The starting design is a 72-residue helical minibinder that lays its first and third helices against a helix and the following loop of its target, a RapZ C-terminal domain-containing protein from a Saprospiraceae bacterium. None of these binders has been made or tested; structures and outcomes alike are computed.

Target: MSDTGLKILVRSFSYKKRTLIDDTGHGIGFVFDMRAVDNPGRIEHMKVLSGQTAEVKTYLEDKTKMPSFLEHVKGLIDITVTNFLERGFSNLTINFGCTGGQHRSVYAAEWMNGYLVATYGVEVELVHLEKETWVRE

Starting binder: NKLTQAELDALHLRLFDEFMAAIKAEDGKRTTDLYKEIQATLKEQGGKKAENRAKAVLQYYEDFMAYLKANQ

The contacts center on the target's Asn113 through Glu123, with outlying ones at its Asp3 and Glu61. Each candidate edits the best binder so far, called the reference.

## Candidate 1

The binder's Phe16 rests on target Gly114 and Ala118, while its Arg53 hydrogen-bonds to the backbone of target Val117, Ala118 and Thr119. Is Phe16Leu/Arg53Glu a weaker or stronger partner?

Prediction: Much weaker, it appears, with no reliable pose. Glutamate probably suits the exposed carbonyls at this helix end poorly, though losing the ring may also matter.

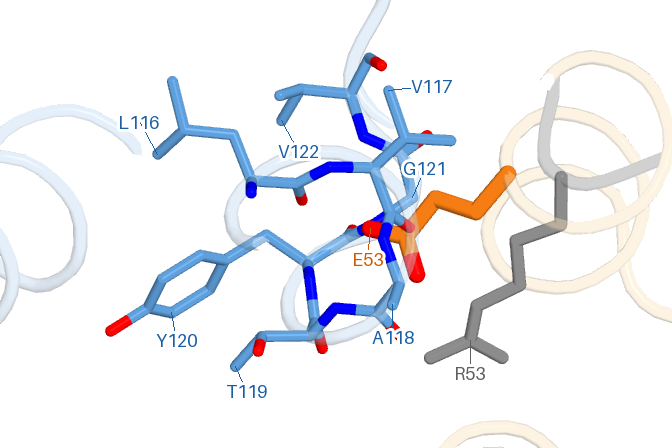
Arg53Glu overlaid on the reference pose, with the old side chain gray, the new orange, and target Leu116 through Val122 blue. Each close-up shows one of several predicted models, with close polar atoms joined by dashes; some don't hold up in repeat predictions, and the text doesn't count them.

## Candidate 2

In binder helix 3, Asn52 hydrogen-bonds to target Gly121's backbone and Ala56 touches target Val117. Is Asn52Leu/Ala56Pro going to bind worse?

Prediction: Yes, worse. The binder sits differently, and neither new residue holds a contact. Leucine's side chain cannot hydrogen-bond, and proline likely distorts the helix.

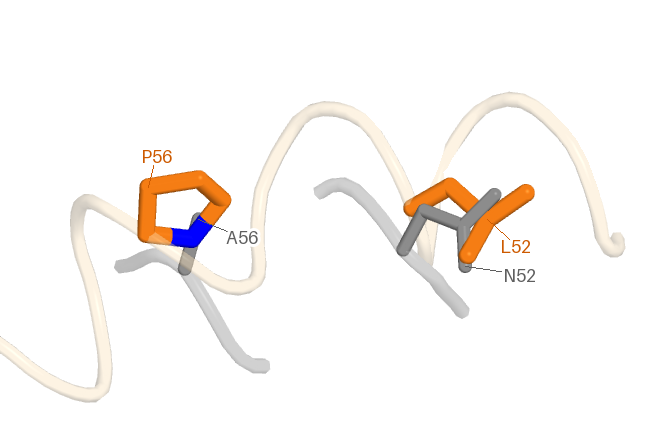
Asn52Leu/Ala56Pro, with the old binder overlaid on the new pose.

## Candidate 3

Binder Phe16 lies against the target helix, and binder Lys49 against Gly121 just beyond that helix. What's the binding verdict on Phe16Leu/Lys49Val?

Prediction: Unfavorable, with far weaker binding and no convincing placement. Leucine may cover the flat patch less well than a ring, and valine is a poor helix former.

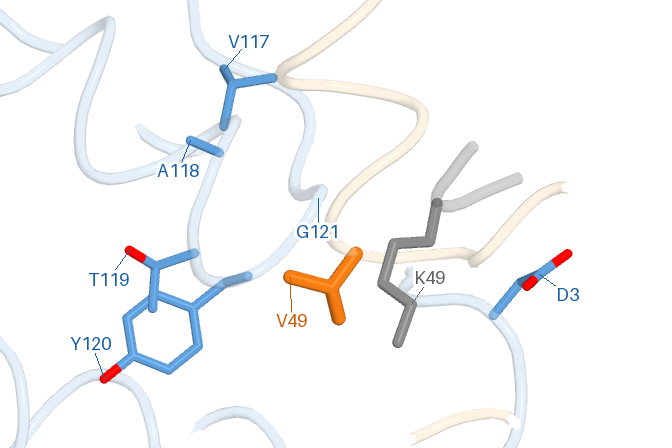
Lys49Val on the reference pose, near target Asp3 and Gly121.

## Candidate 4

Binder Lys48 touches target Asp3, while binder Arg53 bonds to the end of the target helix. Is Lys48Arg/Arg53Met tolerated without loss of affinity?

Prediction: No, affinity is lost. Arg48 gains a salt bridge with target Asp3, and binder Gln59 bonds to target Leu126's backbone. However, Met53 touches only target Val117, and binder His12 leaves target Ala118. Losing Arg53's hydrogen bonds plausibly outweighs the gains.

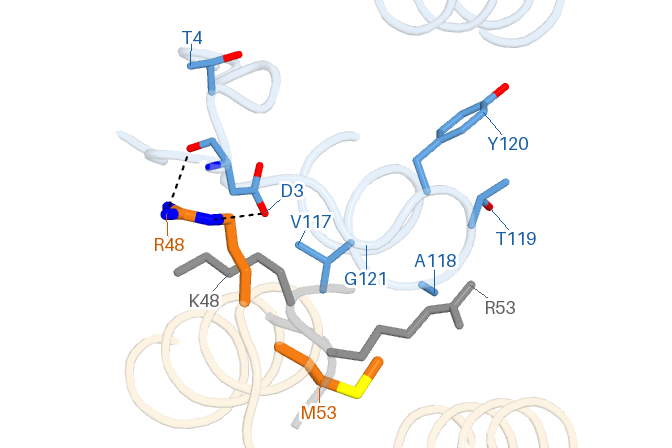
Lys48Arg/Arg53Met beside target Asp3 and Val117 through Gly121.

## Candidate 5

Lys48 and Lys49 begin binder helix 3, touching target Asp3 and Gly121 respectively. Is Lys48Leu/Lys49Glu a weaker or stronger partner?

Prediction: Far weaker, apparently, and no dependable complex forms. Trading two positive charges for a negative one near the target's acidic Asp3 may be responsible.

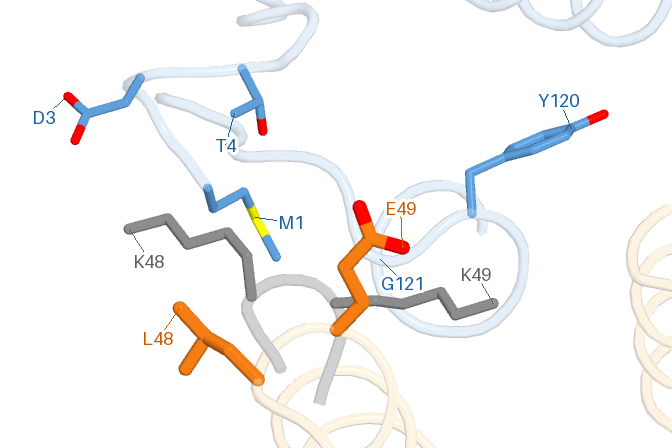
Lys48Leu/Lys49Glu near target Met1, Asp3 and Gly121.

## Candidate 6

Binder His12 leans on target Ala118, and binder Tyr60 hydrogen-bonds to target Asn113 and Gly114. Is His12Tyr/Tyr60Arg going to bind worse?

Prediction: Yes, worse. Tyr12 touches target Ala118 and bonds to its backbone, but Arg60 finds no lasting partner. The binder shifts, losing some packing by its Leu13 and Phe16 and the salt bridge from its Lys24 to target Glu61. Removing Tyr60's ring seems the likelier cause.

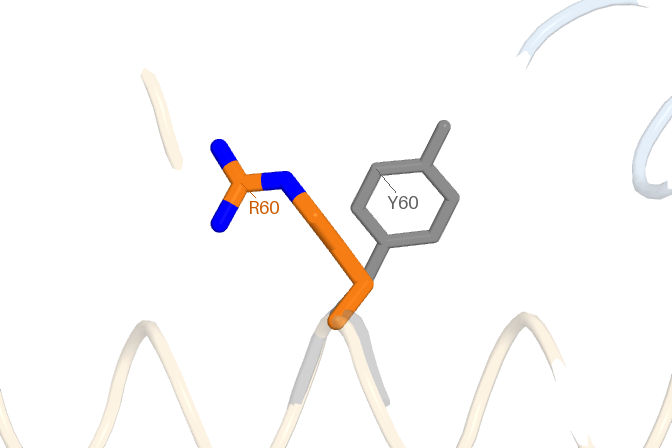
Tyr60Arg, with the old binder overlaid on the new pose.

## Candidate 7

Binder Phe16 covers target Gly114 and Ala118, and binder Arg53 donates hydrogen bonds to the nearby target backbone. What's the binding verdict on Phe16Arg/Arg53Tyr?

Prediction: Strongly unfavorable, with no trustworthy pose. Arginine probably brings charge onto a nonpolar patch, while tyrosine cannot reproduce several backbone bonds.

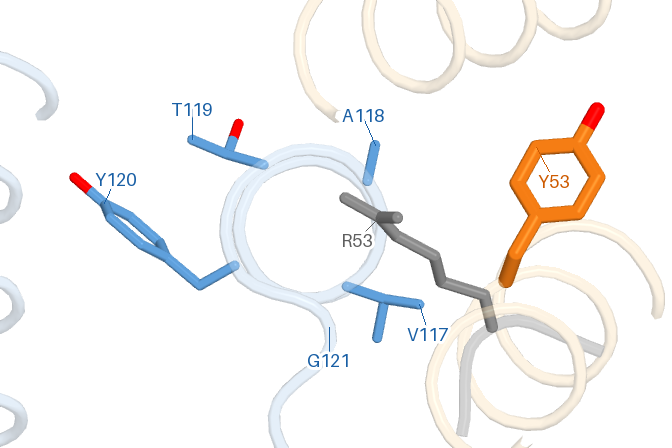
Arg53Tyr beside target Val117 through Gly121.

## Candidate 8

Binder His12 meets target Ala118, while binder Tyr60 engages target Asn113 and Gly114. Is His12Tyr/Tyr60Gly tolerated without loss of affinity?

Prediction: No, affinity falls sharply, and the binder's placement becomes uncertain. Glycine removes the side chain and may loosen helix 3, which could explain a larger loss than with His12Tyr/Tyr60Arg.

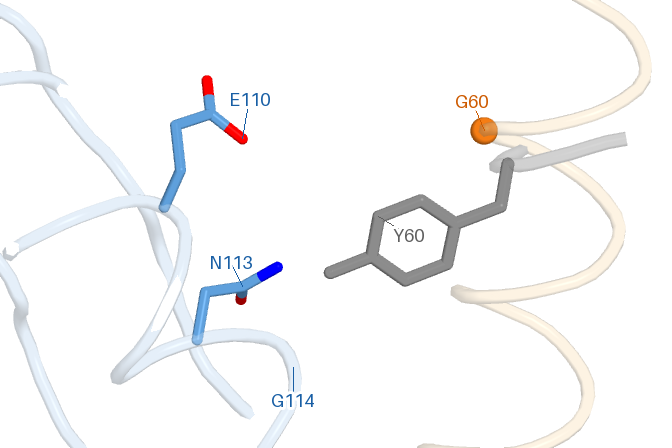
Tyr60Gly on the reference pose, near target Glu110, Asn113 and Gly114.

## Candidate 9

Gly47, in a binder loop, has no regular target contact; nearby Lys49 touches target Gly121. Is Gly47Tyr/Lys49Asn a weaker or stronger partner?

Prediction: Much weaker, it appears, without a credible pose. The contacts offer little explanation, though the turn into helix 3 may need glycine's flexibility.

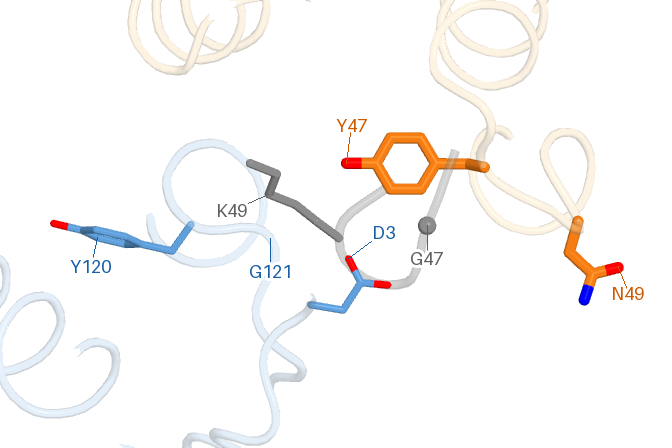
Gly47Tyr/Lys49Asn on the reference pose, near target Asp3, Tyr120 and Gly121.

## Candidate 10

The binder's Arg53 and Tyr60 hydrogen-bond to separate turns of the target helix. Is Arg53Leu/Tyr60Lys going to bind worse?

Prediction: Yes, far worse, and no clear binding mode emerges. Leucine lacks arginine's hydrogen-bond donors and lysine lacks tyrosine's ring, so two anchors probably go at once.

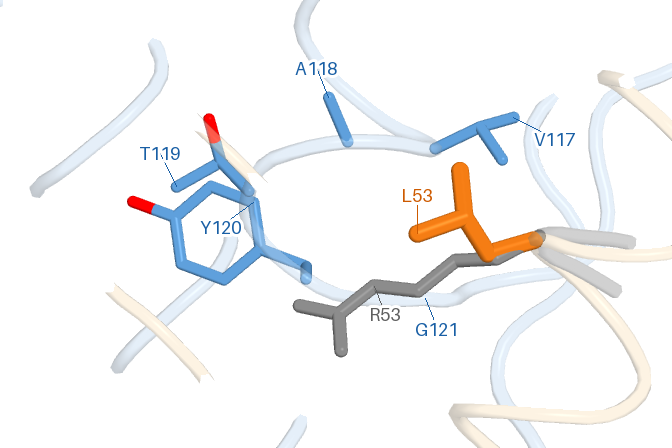
Arg53Leu beside target Val117 through Gly121.

## Candidate 11

Binder Asn52 lies along target Gly121 through Glu123, while binder Ala56 reaches only target Val117. What's the binding verdict on Asn52Arg/Ala56Tyr?

Prediction: Favorable, with stronger binding, so both edits enter the reference. Arg52 keeps the bond to target Gly121's backbone and adds a salt bridge with target Asp3. Tyr56 hydrogen-bonds to target Asn113 and covers target Gly114, Val117 and Ala118. The pose shifts: binder Phe16 trades target Gly114 for Tyr115 and Thr119, binder Leu13 leaves target Ala118, and binder His12 now bonds to that alanine's backbone. Charge pairing and fuller coverage of small residues may both contribute.

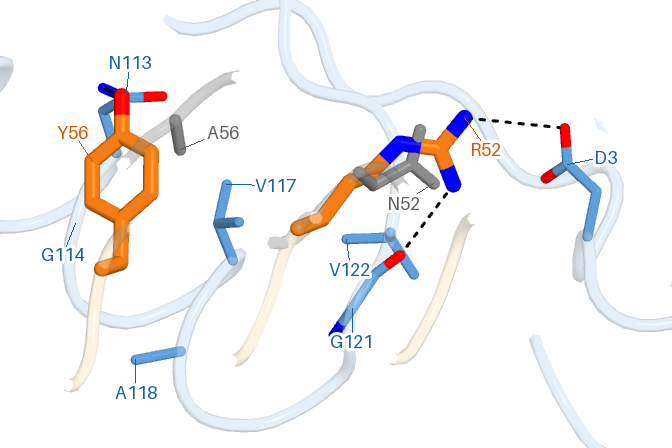
Asn52Arg/Ala56Tyr with target Asp3, Asn113, Val117 and Gly121.

## Candidate 12

In binder helix 1, His12 bonds to target Ala118's backbone, while Met20 makes no consistent target contact. Is His12Arg/Met20Gln tolerated without loss of affinity?

Prediction: No, the loss is large, with no reliable pose. Arginine may fit poorly here, or glutamine may weaken the binder's own packing; the contacts cannot settle which.

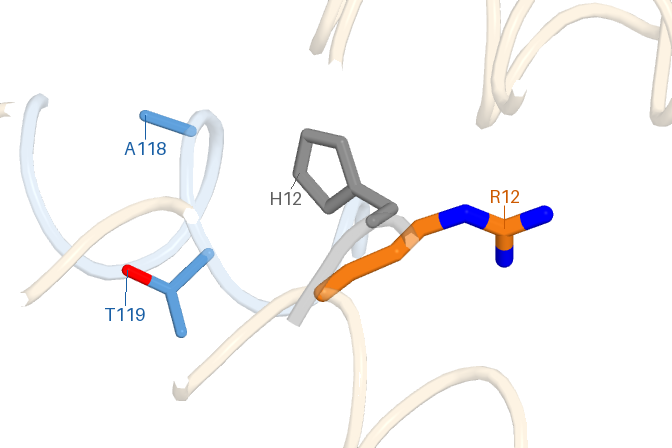
His12Arg beside target Ala118 and Thr119.

## Candidate 13

Binder Arg52 pairs with target Asp3, and binder Tyr60 now rests on target Gly114 and Ala118, bonding to target Tyr115's backbone. Is Arg52Gly/Tyr60Leu a weaker or stronger partner?

Prediction: Far weaker, it appears, with no settled placement. Both edits remove polar groups that probably help hold helix 3 against the target.

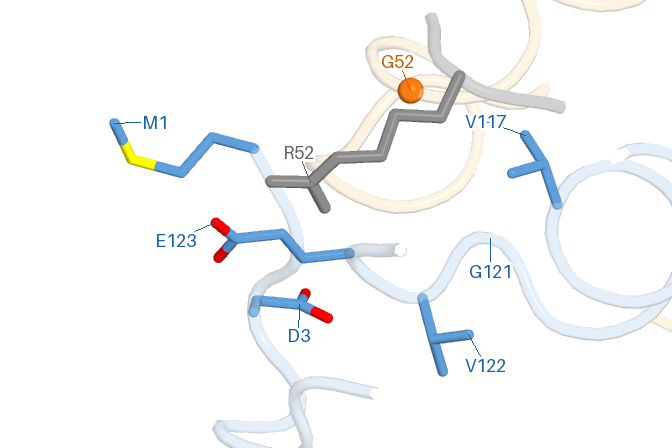
Arg52Gly near target Asp3, Gly121 and Glu123.

## Candidate 14

Binder Phe16 contacts target Tyr115, Ala118 and Thr119, while binder Arg52 links target Asp3 and Gly121. Is Phe16Ser/Arg52Gln going to bind worse?

Prediction: Yes, much worse, without a convincing complex. Serine is likely too small to replace the ring, and neutral glutamine cannot form a salt bridge.

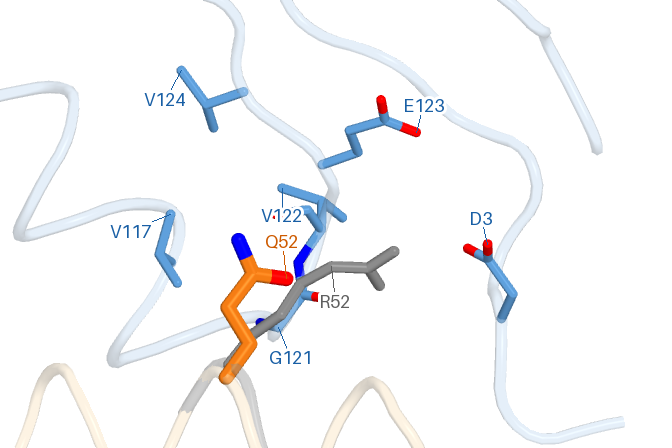
Arg52Gln on the reference pose, near target Asp3, Gly121 and Glu123.

## Candidate 15

Binder Phe16 touches target Thr119, and binder Arg53 bonds to that residue's backbone while lying against target Tyr120 and Gly121. What's the binding verdict on Phe16Arg/Arg53Glu?

Prediction: Unfavorable, with far weaker binding and no dependable pose. The pair presumably buries a charge where the ring sits and points an acid toward backbone oxygens.

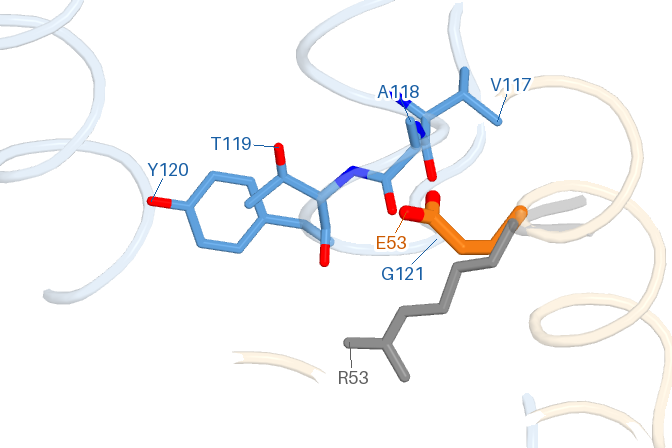
Arg53Glu on the reference pose, beside target Val117 through Gly121.

## Candidate 16

Gln39, in binder helix 2, has no stable target contact, and binder Lys49 touches target Gly121. Is Gln39Met/Lys49Ala tolerated without loss of affinity?

Prediction: Yes, and affinity even improves, so both edits are kept. Ala49 still touches target Gly121, and binder Lys48 and Ala49 both gain backbone-to-backbone hydrogen bonds with target Ser2. Binder Tyr60 adds a bond to target Gly114's backbone. The smaller alanine may let the target's N-terminus approach. Met39 holds no target contact, but an indirect contribution remains possible.

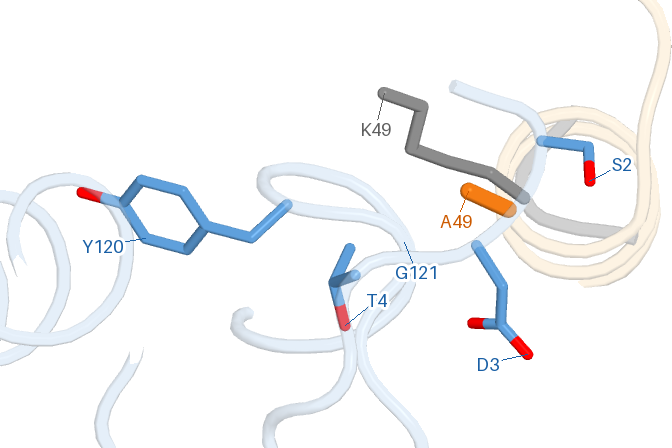
Lys49Ala near target Ser2, Asp3 and Gly121.

## What the target wants

The best design carries Gln39Met/Lys49Ala/Asn52Arg/Ala56Tyr and is predicted to bind far better than the start, with a confidently modelled interface.

Final binder: NKLTQAELDALHLRLFDEFMAAIKAEDGKRTTDLYKEIMATLKEQGGKAAERRAKYVLQYYEDFMAYLKANQ

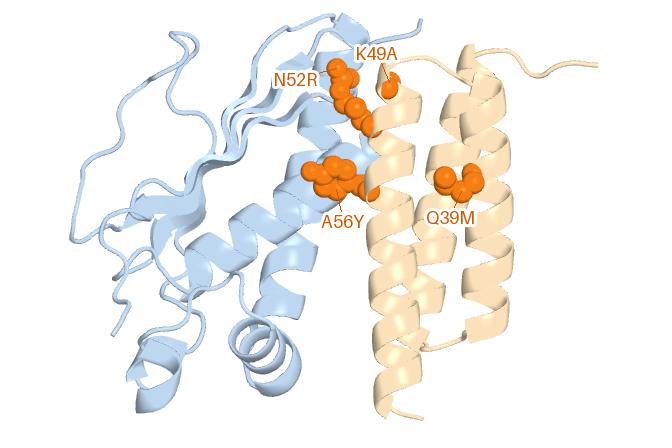
The final complex, with the target pale blue, the binder pale orange, and side chains that differ from the start as orange spheres.

The predictions favor aromatic rings at binder positions 16, 56 and 60, covering the target helix around its small Gly114 and Ala118, with both tyrosines adding hydrogen bonds. They favor arginine at binder position 52, reaching target Asp3 and Gly121, and at 53, meeting the backbone where the target helix ends. The binder's His12 and Leu13 support this patch, while its Lys48 and a small residue at 49 suit the target's N-terminus.

They disfavor designs that strip those rings or arginines, bring acidic side chains to binder positions 49 or 53, put proline or glycine into helix 3, or add bulk at the binder's Gly47. Because the edits all come in pairs, each single-position preference remains an inference.